# Antibody Fv variants against a heavy metal transport/detoxification protein

The target, a heavy metal transport/detoxification protein from Thermodesulfobium: MKVYVSGMTCMHCKMTVERLFSQIDGVEKVEVDLTTGIVNVKSSKNISKEVLEKSLEDTAYKVEKVEY

The starting Fv, with each chain numbered sequentially: VH: QVQLVQSGAEVKKPGASVKVSCKASGYNFTTYFMNWVRQAPGQGLEWMGLIDPLSGKPNYAQKLQGRVTMTTDTSTSTAYMELRSLRSDDTAVYYCARGLLFEPLSYWGQGTLVTVSS VL: DIQMTQSPSSLSASVGDRVTITCKASQNVDSWLGWYQQKPGKAPKRLIYSASILSSGVPSRFSGSGSGTEFTLTISNLQPEDFATYYCQQTDSLPTTFGQGTKLEIK

Structure prediction before any mutation:
Amino acid sequence: MKVYVSGMTCMHCKMTVERLFSQIDGVEKVEVDLTTGIVNVKSSKNISKEVLEKSLEDTAYKVEKVEY
Amino acid sequence: QVQLVQSGAEVKKPGASVKVSCKASGYNFTTYFMNWVRQAPGQGLEWMGLIDPLSGKPNYAQKLQGRVTMTTDTSTSTAYMELRSLRSDDTAVYYCARGLLFEPLSYWGQGTLVTVSS
Amino acid sequence: DIQMTQSPSSLSASVGDRVTITCKASQNVDSWLGWYQQKPGKAPKRLIYSASILSSGVPSRFSGSGSGTEFTLTISNLQPEDFATYYCQQTDSLPTTFGQGTKLEIK
């Protein structure tokens, strides 16, 4: 699935988002593309936008859109 | 609903050790680093170190290296901080605080007063 | 290590005032800066992260600005409950470091 995330501009951003999304139940792999703001998420199940937003609640990053 | 509950106040003599516990609830314990911050009476905040509950790896303030041990028990969602060879200037309130590596500490425990006196 | 220096060390103000607290970093920390409020006998409470983002439940009269080496916390329309000590913290690198604090007293 592709998760469009705004506010990611640096390596700190990439590390933080990868740590947070990787700990969501069912997530197997997370790969952040800083140039596009797209986070590629491989998972055993669909992850809702609400779960992704909750994962980022302590950060400056925002989920704009999710493509399944 | 995130809550960090620390063990009770302690009175110690110089040269003793203290181990403070911090039980976490309301979130996935391994998601965030557990930080320890202390505050001497009337003074500012001093970062002591952190531990990553996922890897078990700590990172200590250089000033405390050799005297401090930070551990976690993921089965009970509890973090521990042990400070050895106590001195009178270790008298402080000790806080646990949850955070990400590059973010400010989002939730804090209630604090544990440790008094070191002869 | 990155040294954080707050100014002023203390100030007094009246209810309804606007106050500004400054935090200076000894080197560039980009926007990796937080602000805390601490009342006597209580744990610090995070007010602001990423230099300018309000934590959930923090009144909009609090605001943060700055990047790089100089940052400000502004409290508009000061309320009696805002009597506290305020700390900045850089989170760009370990060891993470706090400013020495600013005590705000309400007249």
């Amino acid at each position: 699935m592709k998760v469009y995330v705004s506010g990611m501009t640096c390596m700190h951003c990439k590390m933080t988002v990868e740590r947070l999304f990787s700990q969501i139940d069912g997530v197997e792999k997370v790969e952040v593309d800083l140039t596009t703001g797209i986070v590629n998420v491989k998972s055993s199940k669909n992850i809702s936008k609400e779960v992704l937003e909750k994962s980022l609640e302590d950060t400056a990053y925002k989920v704009e859109k999710v493509e399944y | 609903q995130v809550q960090l509950v620390q063990s009770g106040a302690e009175v110690k003599k110089p040269g003793a050790s203290v181990k403070v516990s911090c039980k976490a609830s309301g979130y996935n314990f391994t998601t965030y680093f557990m930080n320890w911050v202390r505050q001497a009476p009337g003074q500012g905040l001093e970062w002591m170190g952190l531990i990553d509950p996922l890897s078990g790896k700590p990172n200590y303030a250089q000033k405390l290296q050799g005297r401090v041990t930070m551990t976690t028990d993921t089965s009970t969602s509890t973090a521990y901080m042990e400070l050895r060879s106590l001195r009178s200037d270790d008298t402080a309130v000790y806080y646990c605080a949850r955070g990400l590596l590059f973010e400010p500490l989002s939730y804090w425990g209630q604090g544990t007063l440790v008094t070191v006196s002869s | 290590d990155i040294q954080m220096t707050q100014s002023p060390s203390s100030l007094s103000a009246s209810v309804g005032d606007r106050v500004t607290i400054t935090c200076k970093a000894s080197q560039n920390v980009d926007s990796w800066l937080g602000w805390y409020q601490q009342k006597p006998g209580k744990a610090p409470k995070r007010l602001i992260y990423s230099a300018s983002i309000l934590s959930s439940g923090v009144p909009s009269r609090f605001s943060g600005s700055g990047s790089g080496t100089e940052f400000t916390l502004t409290i508009s329309n000061l309320q009696p409950e805002d009597f506290a000590t305020y700390y900045c913290q850089q989170t760009d690198s370990l060891p993470t470091t706090f400013g020495q604090g600013t005590k705000l007293e309400i007249k």

All structures and binding outcomes here are computed predictions, with no affinity measurement behind them.

1. What does T31H do in heavy CDR-H1? The variant ranks far worse than the starting design, which remains the parent. The backbone of heavy Thr31 hydrogen-bonds to Arg19 and Gln23 on a target helix, but with histidine the complex cannot be modelled reliably. Histidine has the same backbone groups, so the likely trouble is fitting its ring so close to the helix.

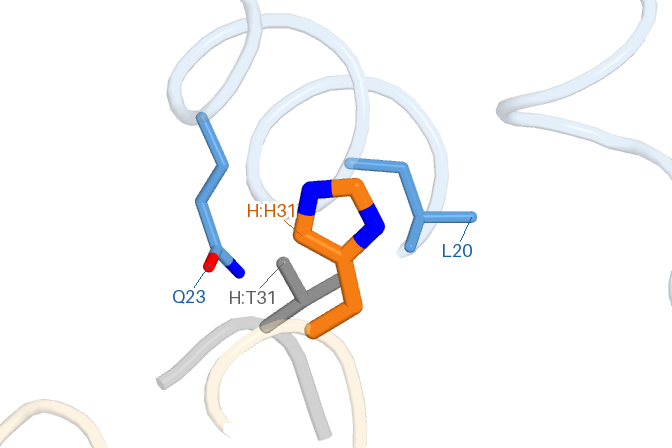
Heavy T31H beside target Leu20 and Gln23, with the old side chain gray, the new one orange and target residues blue. The close-ups each come from a single predicted structure, whose polar contacts are dashed; the text counts only contacts that most of the models share.

2. How does W32F in light CDR-L1 fare? It is predicted to improve binding, and the variant becomes the parent. Light Trp32 lies against target Cys10, His12 and Cys13. Phenylalanine keeps Cys10 and His12 but gives up Cys13, while heavy Tyr32 loses a hydrogen bond to target Asp58. These losses do not explain the gain, though a smaller side chain may fit more easily.

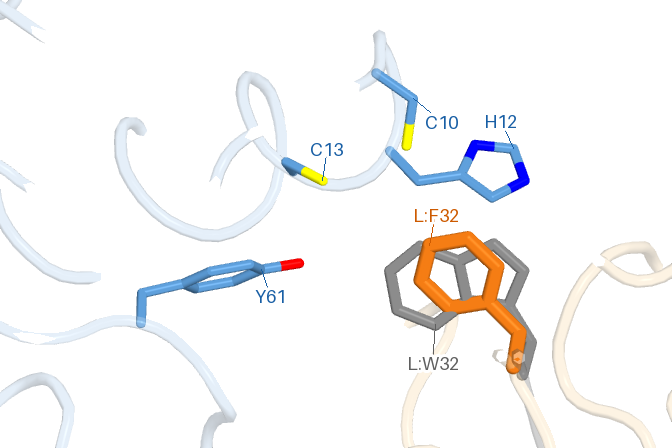
Light W32F with target Cys10, His12, Cys13 and Tyr61.

3. What follows from pairing heavy T31I in CDR-H1 with heavy L100D in CDR-H3? Together they are predicted to impair binding severely, so neither is kept. In the parent, heavy Thr31 bonds to the target helix and heavy Leu100 rests on target Leu20; the variant has no dependable binding geometry. Isoleucine may crowd the helix, or aspartate may bury a charge against nonpolar surface, but the pair cannot tell us which edit is responsible.

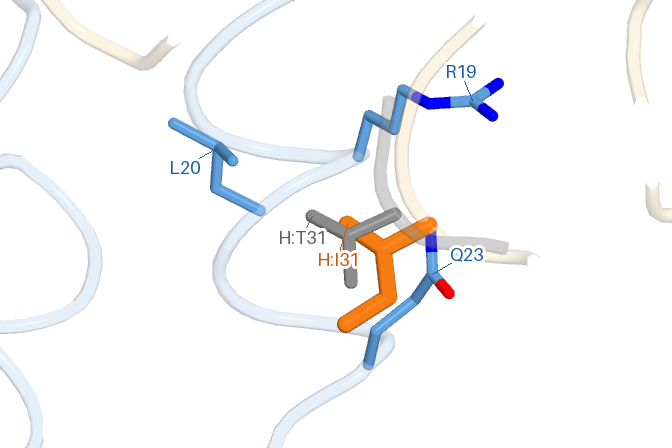
Heavy T31I, laid onto the parent's pose, with target Arg19, Leu20 and Gln23.

4. Does light F32N in CDR-L1 make a difference? The variant ranks about level with the parent, and phenylalanine stays. Asparagine gives up the ring's packing on target Cys10 and His12, and light Asp92 loses a hydrogen bond to that histidine. An aromatic ring therefore seems dispensable here, and the earlier gain may have come from removing tryptophan's bulk.

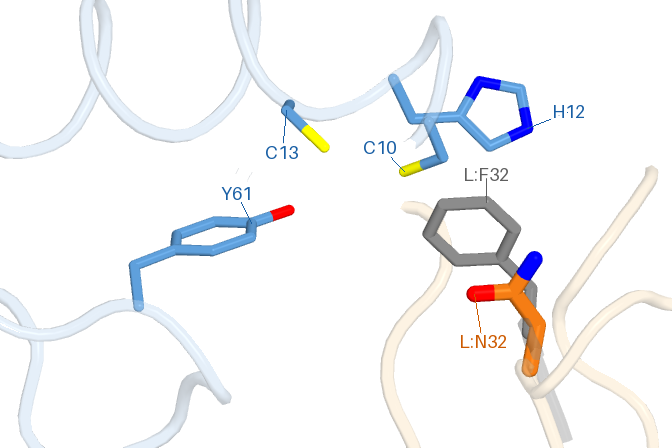
Light F32N with target Cys10, His12, Cys13 and Tyr61.

5. What is the effect of heavy R98N, at the base of CDR-H3? This variant is expected to be a weaker binder and is set aside. Heavy Arg98 forms a salt bridge with Asp58 in a target loop, whereas the shorter, neutral asparagine makes no lasting contact. A hydrogen bond gained between heavy Thr31 and target Gln23 apparently cannot replace the charge pair.

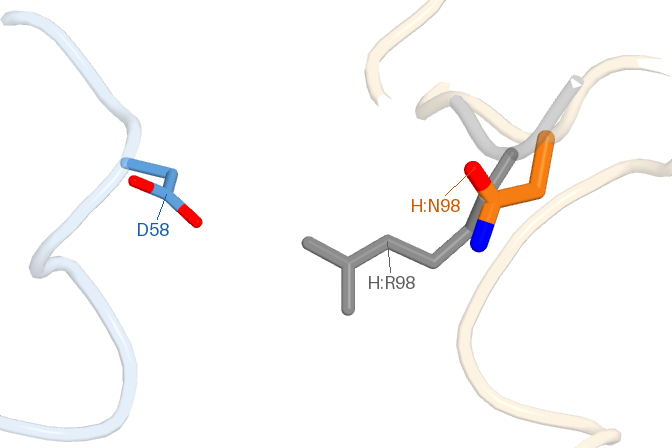
Heavy R98N with target Asp58.

6. And heavy Y107K, at the other end of CDR-H3? The edit is predicted to be harmless but no help, leaving the parent unchanged. Heavy Tyr107 only grazes target Asp58, and lysine forms no stable contact despite its complementary charge. Heavy Tyr32 now packs against that aspartate and hydrogen-bonds to it, with no evident net benefit.

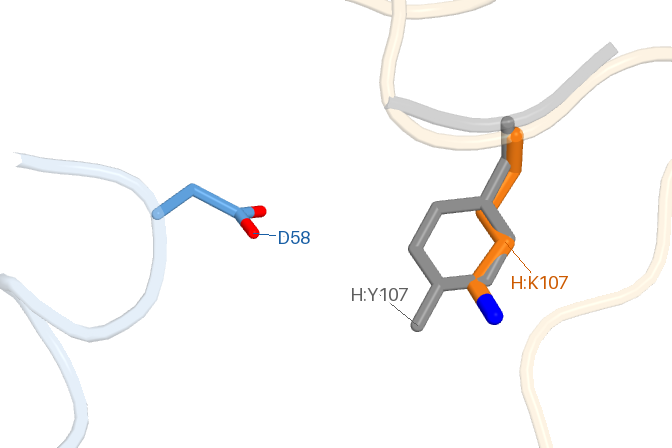
Heavy Y107K with target Asp58.

7. Where does heavy L101F in CDR-H3 rank? It falls far below the parent and is discarded. Heavy Leu101 has no persistent target contact at this stage, yet phenylalanine leaves the binding arrangement uncertain. Lost contacts cannot account for this. The rigid ring may crowd the nearby target helix or distort the antibody loop.

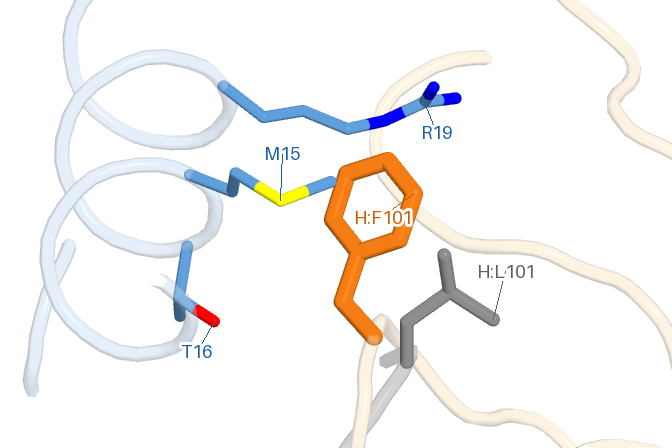
Heavy L101F with target Met15, Thr16 and Arg19.

8. What comes of heavy M34I in CDR-H1? Predicted binding is essentially unchanged, and methionine is retained. Neither side chain engages the target. This position usually faces the antibody's core, where one hydrophobic residue can plausibly stand in for another.

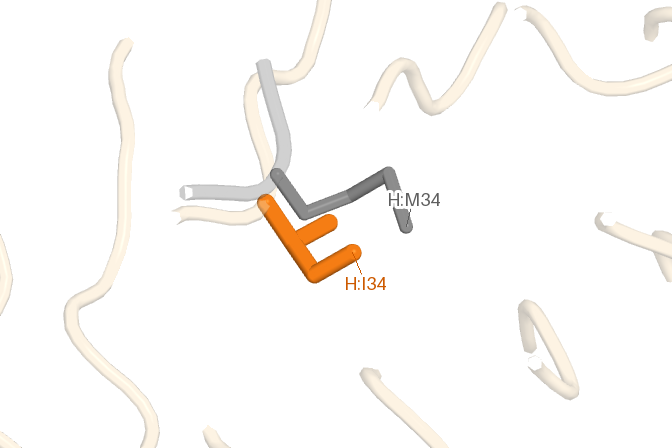
Heavy M34I, with no target residue near enough to be drawn.

9. How does heavy F102S in CDR-H3 compare with the parent? It ranks worse and is not adopted. Heavy Phe102 covers His12 and Met15 on the target helix, while serine merely brushes His12. Light Phe32 also loses its packing on that histidine, and light Asp92 its hydrogen bonds to it. The ring probably supplies nonpolar surface and also holds His12 against the light chain.

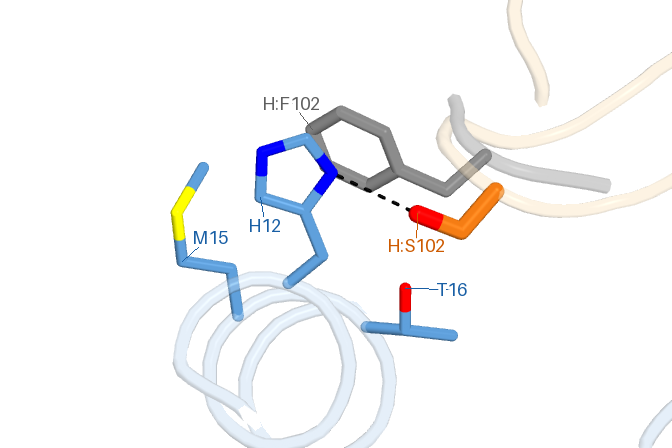
Heavy F102S with target His12, Met15 and Thr16.

10. What happens with the neighboring edit, heavy E103M? It is predicted to be harmful, so glutamate stays. Heavy Glu103 lightly touches target Asp58, Thr59 and Tyr61, and methionine packs on Thr59. Heavy Tyr32 and Ser106 gain contacts with target Asp58, and light Tyr49 bonds to the Thr59 backbone. However, light Arg46 loses its salt bridge to Asp58, light Tyr49 its packing there, and light Asp92 its backbone bond to target His12. These losses, particularly the salt bridge, may outweigh the gains.

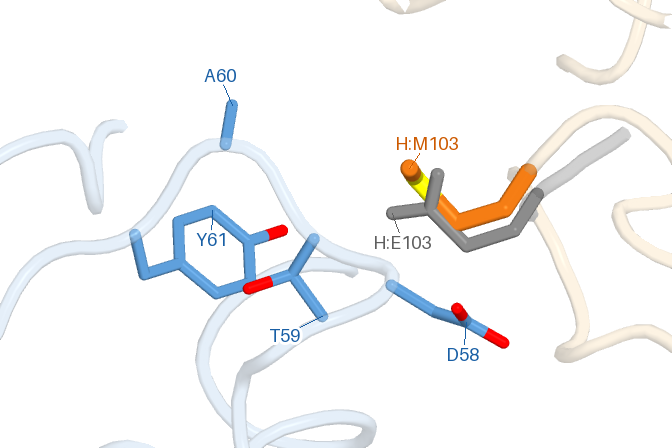
Heavy E103M with target Asp58, Thr59, Ala60 and Tyr61.

11. Does heavy T30Y in CDR-H1 shift the ranking? It makes no appreciable difference, and the parent stands. Heavy Thr30 hydrogen-bonds to target Gln23 through backbone and side chain, and to target Arg19 through backbone. Tyrosine keeps only the Arg19 bond, suggesting that this position has room for a ring and that its bonds to Gln23 are expendable.

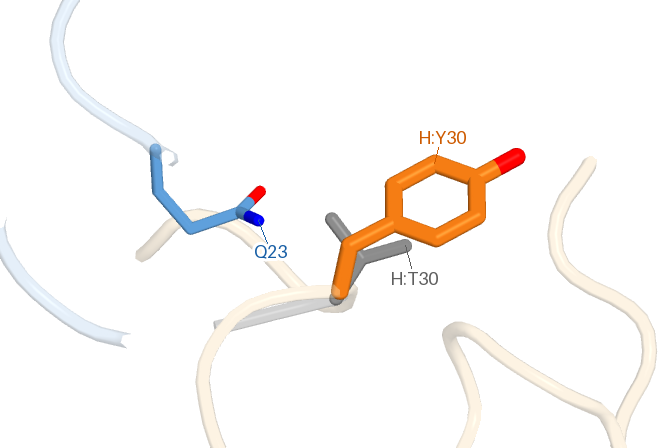
Heavy T30Y with target Gln23.

12. What about heavy L101Y in CDR-H3? The variant is expected to bind more weakly, so leucine remains. Although heavy Leu101 has no regular target partner, tyrosine, like phenylalanine, yields no trustworthy model of the complex. The shared result suggests that an aromatic ring fits poorly here, with or without a hydroxyl.

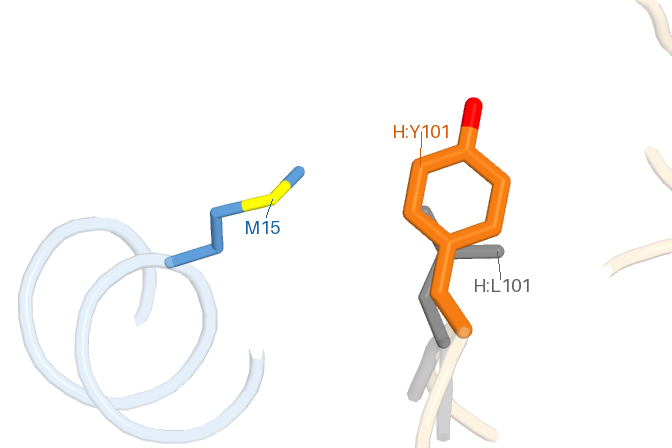
Heavy L101Y with target Met15.

13. What does heavy P53G do in CDR-H2? It ranks much the same as the parent and is not carried forward. Proline and glycine each make only glancing contact with target Arg19. Glycine allows more backbone freedom, but the interface does not appear to depend on proline's rigidity.

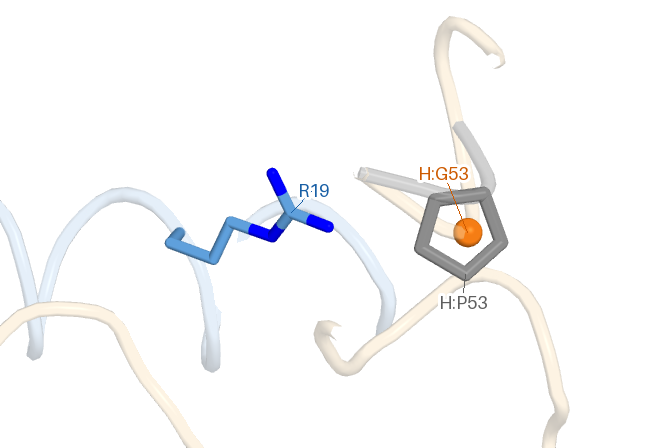
Heavy P53G with target Arg19.

14. How do heavy N28R in CDR-H1 and heavy L100A in CDR-H3 fare together? The pair is predicted to be helpful, and both edits enter the new parent. Heavy Asn28 only skims target Gln23, whereas the longer arginine packs against it and hydrogen-bonds to its backbone. Alanine gives up heavy Leu100's packing on target Leu20. Meanwhile, heavy Leu101 gains packing on target Met15 and a backbone hydrogen bond to target Thr16, and heavy Ser106 bonds to target Asp58. The smaller residue may let CDR-H3 settle closer, but neither edit is tested alone, so the credit belongs to the pair.

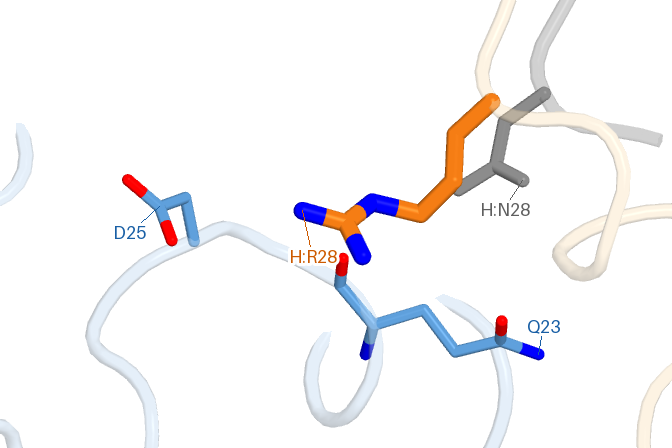
Heavy N28R with target Gln23 and Asp25.

15. What is the result of light S31R in CDR-L1? The variant ranks far better and takes over as the parent. Light Ser31 makes no sustained target contact, and arginine just reaches Gly7 and Thr9 in a target loop. Heavy Thr30 loses its backbone bond to target Gln23. Such slight contact does not explain so large a gain, although arginine's reach or charge may contribute.

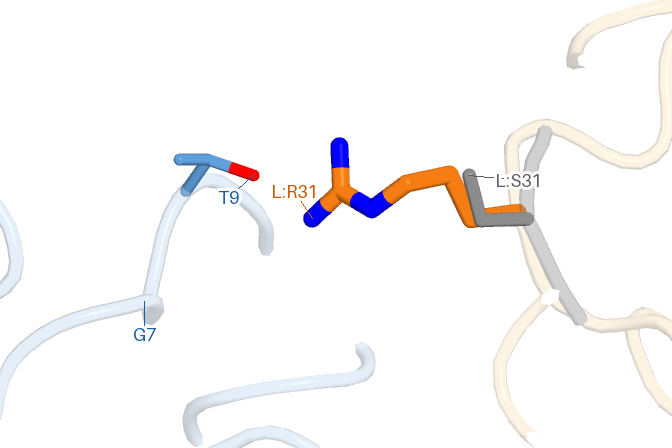
Light S31R with target Gly7 and Thr9.

16. What does light R31N do at the same position? It is predicted to impair binding sharply, and arginine is kept. Asparagine loses the faint contact with target Gly7 and Thr9, while heavy Tyr32 gains packing on target Leu20. Both short, neutral residues rank far below arginine, which supports a role for length or charge without distinguishing them.

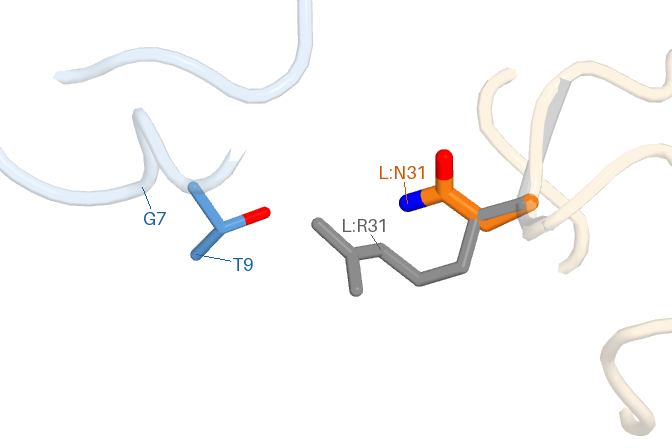
Light R31N with target Gly7 and Thr9.

The best design is variant 15, which carries heavy N28R and L100A with light S31R and W32F. It ranks far better than the start, and its interface is predicted with confidence.

Its sequence: VH: QVQLVQSGAEVKKPGASVKVSCKASGYRFTTYFMNWVRQAPGQGLEWMGLIDPLSGKPNYAQKLQGRVTMTTDTSTSTAYMELRSLRSDDTAVYYCARGALFEPLSYWGQGTLVTVSS VL: DIQMTQSPSSLSASVGDRVTITCKASQNVDRFLGWYQQKPGKAPKRLIYSASILSSGVPSRFSGSGSGTEFTLTISNLQPEDFATYYCQQTDSLPTTFGQGTKLEIK

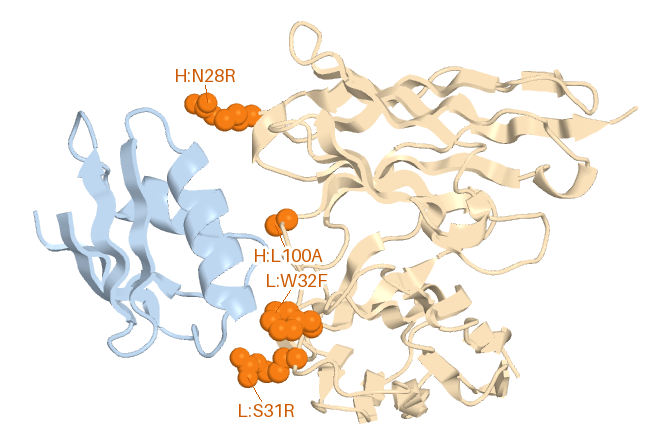
The final complex, with the target pale blue, the binder pale orange and side chains that differ from the start as orange spheres.

The predictions favor a binder that holds both the target helix running from His12 to Gln23 and the loop around Asp58. On the helix, they favor a large nonpolar side chain, heavy Phe102, over target His12 and Met15, with heavy Leu101 beside it and a small threonine at heavy 31. Heavy Arg28, reaching target Gln23, and heavy Ala100 are favored as a pair. At target Asp58, the preference is for positive partners, heavy Arg98 and light Arg46, with heavy Glu103 retained nearby. Near the target's Gly7 to Cys10 loop, arginine is strongly favored at light 31, and something smaller than tryptophan at light 32.

Other modelled contacts persist but are never edited directly. Heavy Asp52 and Phe33 meet target Arg19 with a negative charge and a ring, light Asp92 hydrogen-bonds to target His12, and light Tyr49 and Ile53 cover the target loop from Asp58 to Ala60.

The predictions argue against histidine at heavy 31, isoleucine there combined with aspartate at heavy 100, and aromatic rings at heavy 101. They also disfavor serine at heavy 102, short neutral residues at light 31, and edits that break a salt bridge to target Asp58.